The starting design was a nanobody modelled against tRNA-specific adenosine deaminase from Deferribacterales, with its CDR2 and CDR3 loops gathered around the start of the target's first helix.

Target: MDDIDLLFMKKTIQVAKRALKYDDVPIGAIVVMDGKIIASGYNRKKTTKNPLDHAEIIAMKKAARKIGDWRLNNCVLYSTLEPCIMCAGAILHYRIKRVVFGTLEPKFGGVVSNDRIFDIKTLNHRVEYEFGFFEEEIKGMMRDFFKKVRGKMC

Starting nanobody: DVQLVESGGGLVNPGGSLRLSCAASGRSISNDGIGWFRQAPGKEREFVVAILGDLGTLDAVSLEGRFTISRDNAKNTVYLQINSLRPEDTAVYYCASREVTETYNGRIEPSYRYWGQGTLVTVSS

Co-folded model of the target and the binder:
Amino acid sequence: MDDIDLLFMKKTIQVAKRALKYDDVPIGAIVVMDGKIIASGYNRKKTTKNPLDHAEIIAMKKAARKIGDWRLNNCVLYSTLEPCIMCAGAILHYRIKRVVFGTLEPKFGGVVSNDRIFDIKTLNHRVEYEFGFFEEEIKGMMRDFFKKVRGKMC
Amino acid sequence: DVQLVESGGGLVNPGGSLRLSCAASGRSISNDGIGWFRQAPGKEREFVVAILGDLGTLDAVSLEGRFTISRDNAKNTVYLQINSLRPEDTAVYYCASREVTETYNGRIEPSYRYWGQGTLVTVSS
Repeated sequence: MDDIDLLFMKKTIQVAKRALKYDDVPIGAIVVMDGKIIASGYNRKKTTKNPLDHAEIIAMKKAARKIGDWRLNNCVLYSTLEPCIMCAGAILHYRIKRVVFGTLEPKFGGVVSNDRIFDIKTLNHRVEYEFGFFEEEIKGMMRDFFKKVRGKMC
Repeated sequence: DVQLVESGGGLVNPGGSLRLSCAASGRSISNDGIGWFRQAPGKEREFVVAILGDLGTLDAVSLEGRFTISRDNAKNTVYLQINSLRPEDTAVYYCASREVTETYNGRIEPSYRYWGQGTLVTVSS
């Protein structure tokens, strides 16, 4: 694991924690171009009432707006959690060069856990990916959030 | 191009402290990633700690925070402070530089392009 990737994932974890202020799942994402963070996003589904408002989608939309182009082919996306099928599809449409994610999402993950979207041979775009960054810290943060939600519901 | 020269190595008692220096010449290293690596006899070279331009610092978790990196841009020099020295810290210590604008899948070490010659730290048993 590259030390720059480790450092950016630590920053992505801090972004994820911002969702907690709005009682949303602590998932974060950042978009990096030329060694600089150009956009960030955290889960905002509860705030926006929109199930498509995943951290990855928010971050990539902001990056595309900032660059003035929908093609993010010189960008690396960092995400605390494995992208789902929807986000993996969006990553392909944005032409992201490389994805780095913290931990797997066994139920809905679309990169490694289930559908392996980026490995489909007929695609006209290749997305490099790597994972396994700060897995126990990220899993712990997720467990703590869901423990609070269950407590509130009871 | 940049040239890196380590200094400050020597013989130390267990529990002691040591400060290593990595002096750079040829260009400023203020925006570079500067890392410290070490190689014990008969072992693979391993990552210790890095200062990654303005992005921050990263240390190897296994070293329990005993290793601290700092930078003095006026002297174009990076320092490694080693505390609570143990016999297993005996190694040749290298500083190395990288660009912080790109990352690749892989290990930390291959991203570092320019290397010093190393300075020996020996912790007596």

Numbering runs sequentially along each chain, with no antibody scheme. Every structure and every effect on binding here was computed, not measured.

In CDR2, L52, L55 and L58 covered the helix from target D3 to K11. In CDR3, R98, S111 and Y112 made polar contacts with target D2 and D3, while V100 and T103 leaned on target I4. Both chains have an R98, and the target's accepted hydrogen bonds from or donated them to binder T103 and N105. Each mutant was compared with the template, meaning the best design up to that point.

With L52->H, the binder was predicted to bind far less tightly. The leucine had rested on target D3, I4 and L7, and the mutant had no reliable pose. A polar imidazole probably suits those two greasy side chains poorly.

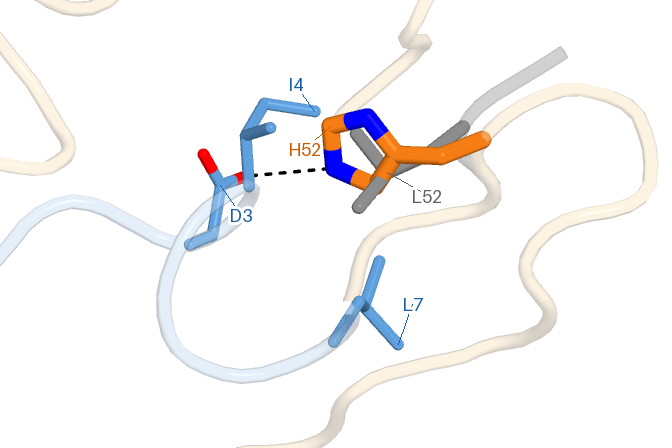
L52->H beside target D3, I4 and L7, with the old side chain in gray, the new one in orange and the target in blue. In every panel, a dashed line is a polar contact in that particular model; some don't hold up in repeat predictions, and the text doesn't count them.

Here I108->V lowered predicted binding. The isoleucine had lain against target D2 and D3, and with valine the complex could not be placed with confidence. Valine is one carbon shorter, so reach may have mattered.

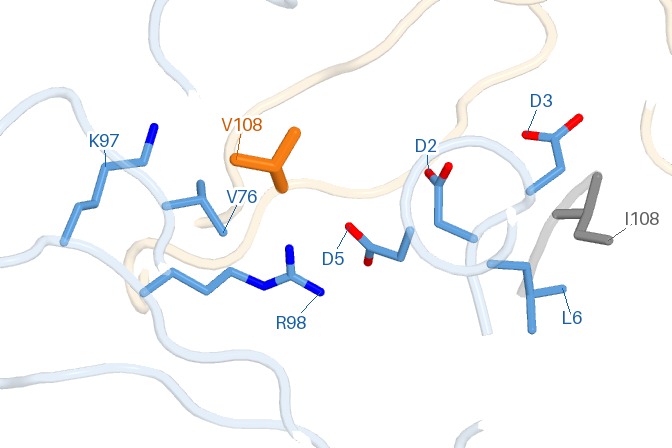
I108->V overlaid on the template's pose, with target D2, D3, D5 and L6.

The takeaway for R98->N + N105->L + G106->S was that modelled binding deteriorated sharply. Binder R98 had formed salt bridges with target D2 and D3, N105 had hydrogen-bonded to target R98, and G106 had paired backbones with target M1 and D2. No dependable pose remained. Losing a positive charge beside two aspartates is a plausible cause, but the three mutations were not tested separately.

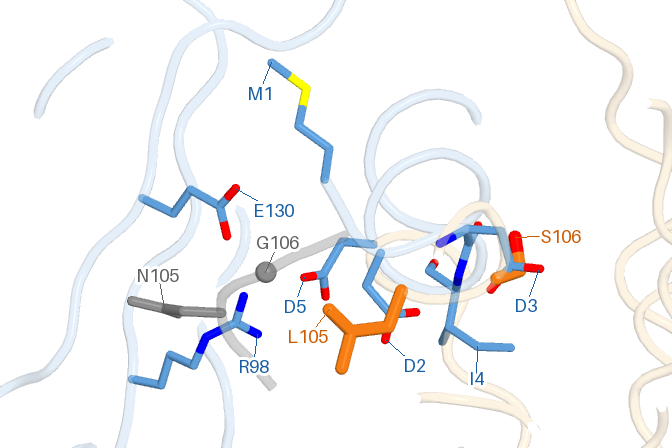
N105->L and G106->S overlaid on the template's pose, with target M1, D2 and R98.

All told, the Y112->V mutant was expected to bind much more weakly. The tyrosine had both packed against target D3 and hydrogen-bonded to it. Valine has neither the ring nor the hydroxyl, and its placement was uncertain.

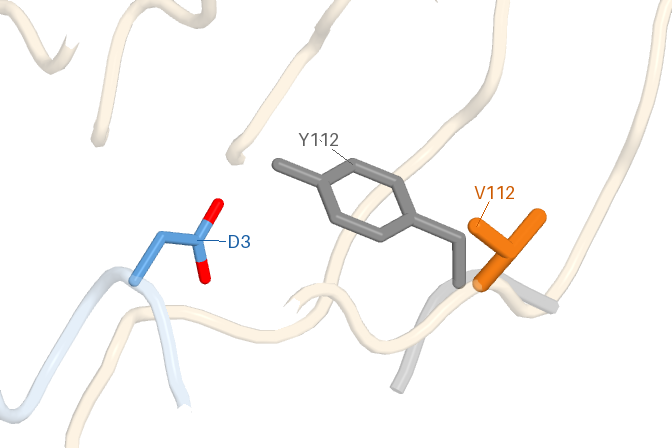
Y112->V overlaid on the template's pose, with target D3.

In summary, E99->R + E102->L + I108->W was a predicted improvement, and it became the template. Neither glutamate had held a steady contact. Now R99 grazed target I4, and L102 sat on target V76. Where I108 had touched D2 and D3, W108 reached target D2, I4, F8, V32 and G35, with hydrogen bonds to D5 and Y78.

The pose shifted too. Binder Y104 gained a backbone hydrogen bond to target K97, and R107 paired with target E130, although it also came near the like-charged target R98. Binder T101 left target D34, and T103 left I4 and D5. A large indole lying between helix and sheet is an attractive explanation, but shedding two negative charges near an acidic patch could also have helped.

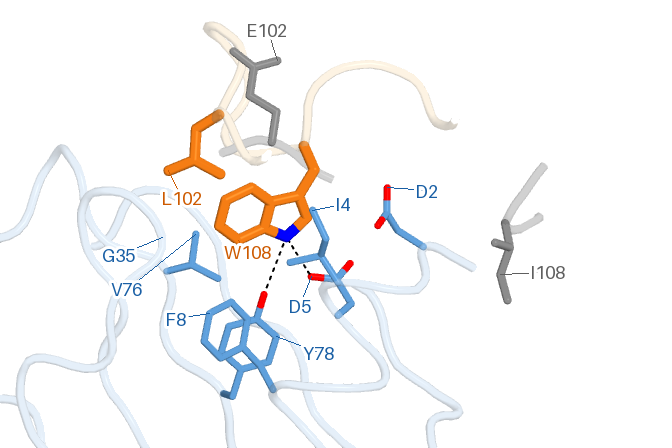
I108->W and E102->L with the old binder overlaid on the new pose, among target I4, D5, F8, V76 and Y78.

With Y112->L, the binder appeared in the model to hold the target far less tightly, and no trustworthy pose emerged. Leucine is larger than valine but equally unable to hydrogen-bond to target D3. The two results suggest that aliphatic bulk cannot stand in for this tyrosine.

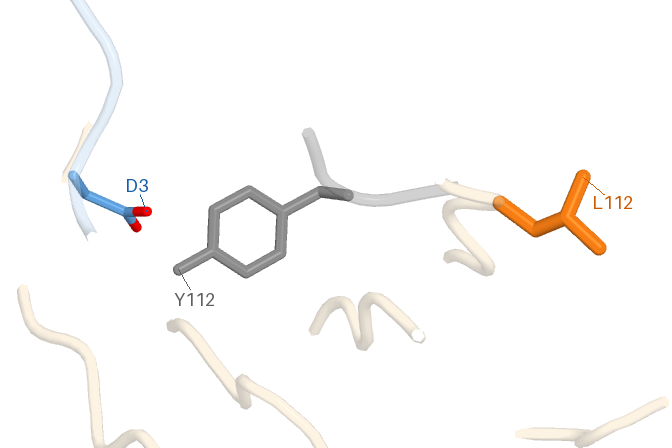
Y112->L overlaid on the template's pose, with target D3.

Here N105->T raised predicted binding and was carried forward. Both side chains only brushed target K97, R98 and E128, so the contact changes lay elsewhere. Binder L55 picked up target I4, D59 formed a salt bridge with K10, and R107 formed one with E128. Meanwhile L102 lost target V76, and W108 lost F8 and its bond to Y78. The β-branched threonine may have altered the loop's shape, though such mixed changes don't settle the cause.

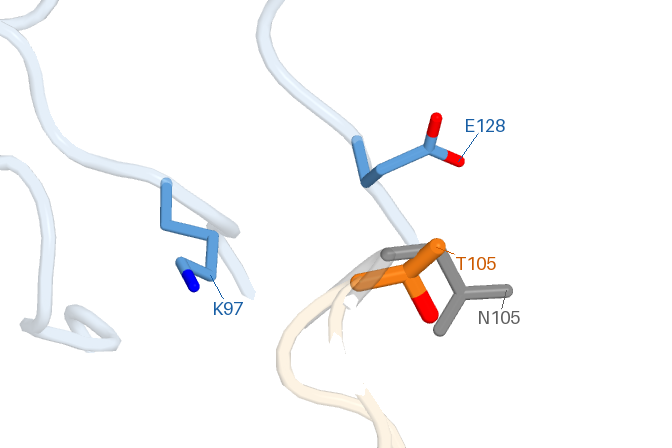
N105->T near target K97 and E128.

The takeaway for L55->M + R107->D + W108->Y was a steep fall in computed binding, with no convincing pose. L55 had covered target I4 and F8, and W108 had touched D2 and I4. Binder R107 had bridged to target E128 and E130, where an aspartate would face its own charge. That repulsion could have hurt, as could the smaller ring or the more flexible methionine.

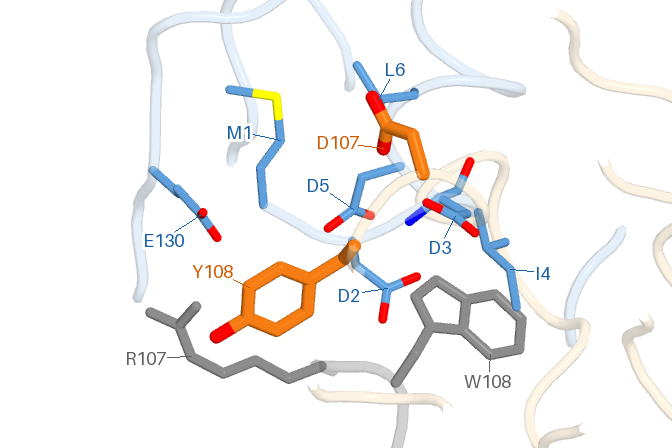
W108->Y and R107->D overlaid on the template's pose, with target D2, I4 and E130.

All told, the T57->Q mutant was predicted to bind more weakly. Either residue just skimmed target L7. Binder L55 lost target I4, while L102 regained V76 and W108 regained F8 and the Y78 bond. These contacts don't account for the drop.

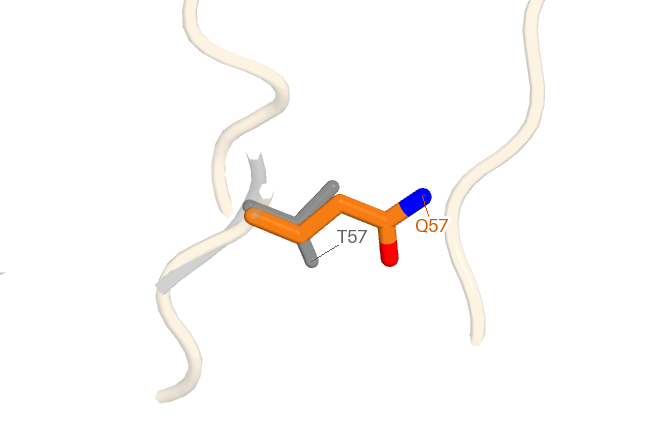
T57->Q, with no target residue close enough to be drawn.

In summary, G33->L was a large predicted improvement and became the template. This CDR1 glycine had made no lasting contact, whereas the leucine packed against target I4. CDR2 also resettled along the helix: L52 traded target D3 and I4 for F8, and L55 traded I4 for L7 and K11. The new side chain probably filled a gap over I4, letting the other leucines cover the hydrophobic face further along.

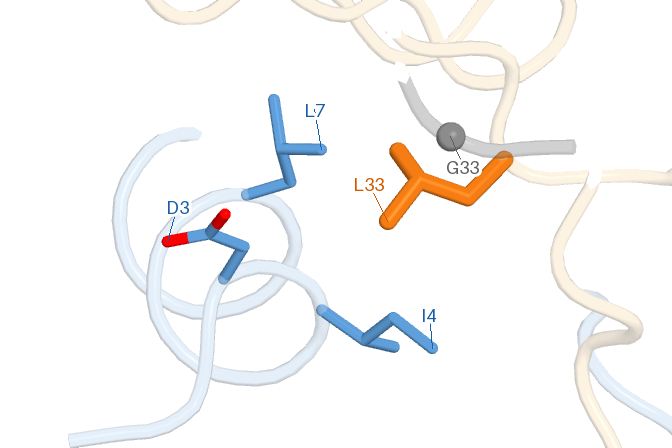
G33->L beside target D3, I4 and L7.

With L58->Y, the binder was expected to bind far less tightly. Leucine had touched target D3, L6 and L7, but tyrosine kept only D3, and binder W108 lost target G35. The long, flat ring apparently could not nestle against the two target leucines.

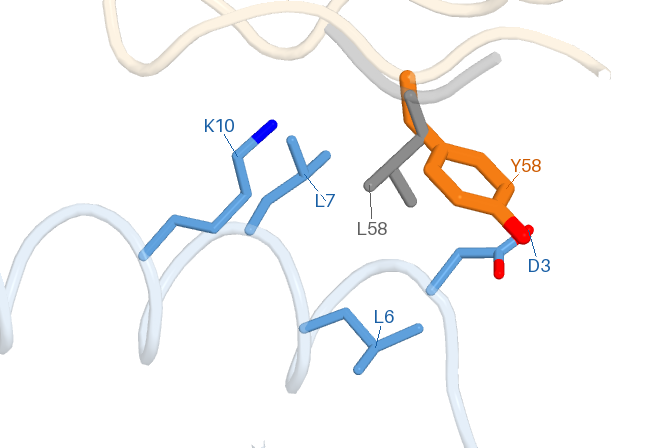
L58->Y beside target D3, L6, L7 and K10.

Here R98->Y + T105->N + R107->E cut predicted binding heavily and left the pose unresolved. It removed the arginines that had paired with target D2 and E130, and it undid the earlier threonine mutation. Lost charge complementarity is a reasonable guess, though no single mutation can be blamed.

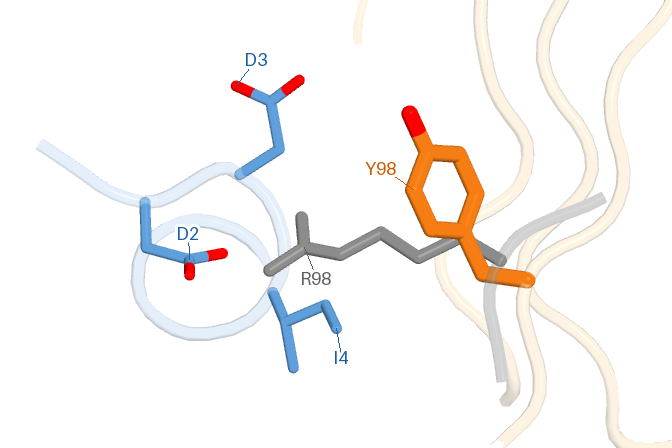
R98->Y overlaid on the template's pose, with target D2, D3 and I4.

The takeaway for L102->R was that modelled binding deteriorated badly. The leucine had been resting on target V76, and the arginine mutant found no secure pose. A long, positive side chain probably fits poorly on a hydrophobic spot near target K97 and R98.

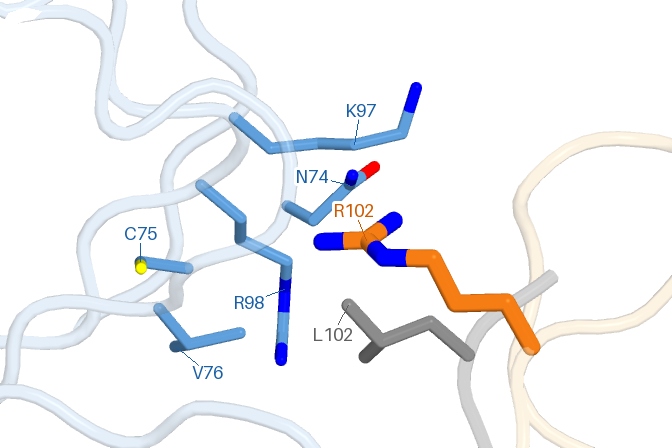
L102->R overlaid on the template's pose, with target V76, K97 and R98.

All told, the T105->R mutant was predicted to bind about as well as the template, which kept its threonine. The arginine packed against target E128, where threonine had made only glancing contact with K97, R98 and E128. Any attraction to the glutamate may have been offset by the basic neighbours.

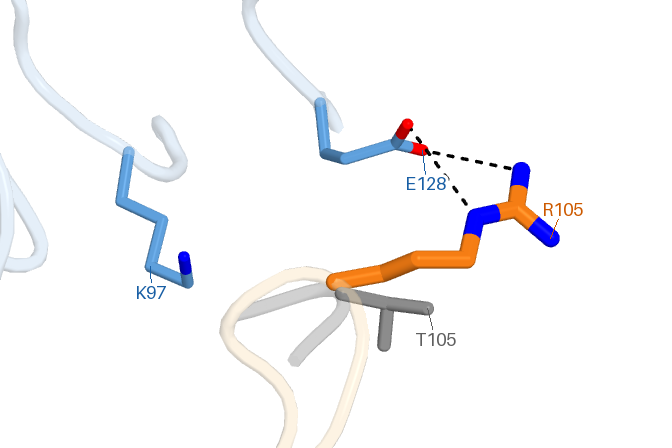
T105->R near target K97 and E128.

In summary, R98->Y + V100->Q + R107->Q was a major predicted setback, with no credible pose. Both arginine salt bridges were given up, and a polar amide replaced the valine that had lain on target I4 and G35. Any of these could have contributed.

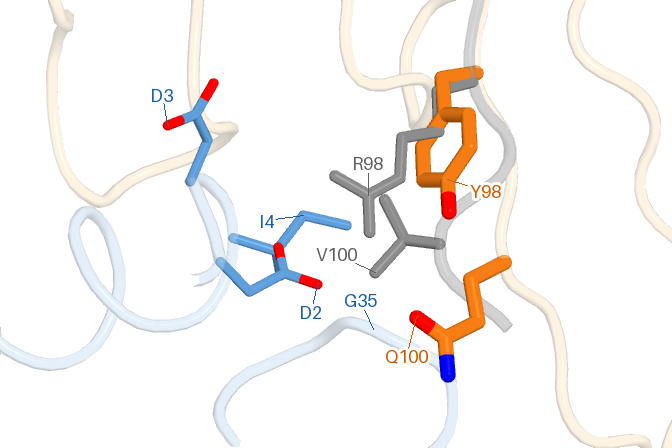
R98->Y and V100->Q overlaid on the template's pose, with target D2, I4 and G35.

The best design overall carried G33->L + E99->R + E102->L + N105->T + I108->W. It was predicted to bind far better than the start, with a confidently modelled interface.

Final nanobody: DVQLVESGGGLVNPGGSLRLSCAASGRSISNDLIGWFRQAPGKEREFVVAILGDLGTLDAVSLEGRFTISRDNAKNTVYLQINSLRPEDTAVYYCASRRVTLTYTGRWEPSYRYWGQGTLVTVSS

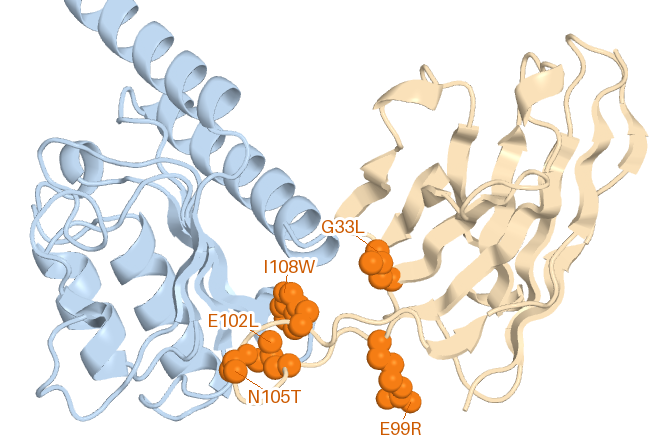
The final complex, with the target in pale blue, the binder in pale orange and the changed side chains as orange spheres.

For this target, the predictions favor hydrophobic coverage of the first helix, with binder L33 and V100 on target I4, and L52, L55 and L58 across L6, L7 and F8. They also favor a leucine at 102 on target V76, and a tryptophan at 108 spanning I4, F8, V32 and V76 while hydrogen-bonding to D5 and Y78. At the edges, they support arginines at 98 and 107 facing target D2 and E130, although those were only ever changed in combination. Position 105 did well with threonine or arginine.

The predictions argue against histidine at 52, tyrosine at 58, arginine at 102, glutamine at 57 and a smaller side chain at 108. They also favor keeping Y112, since both aliphatic replacements fared badly, even though it was not among the final design's main contacts.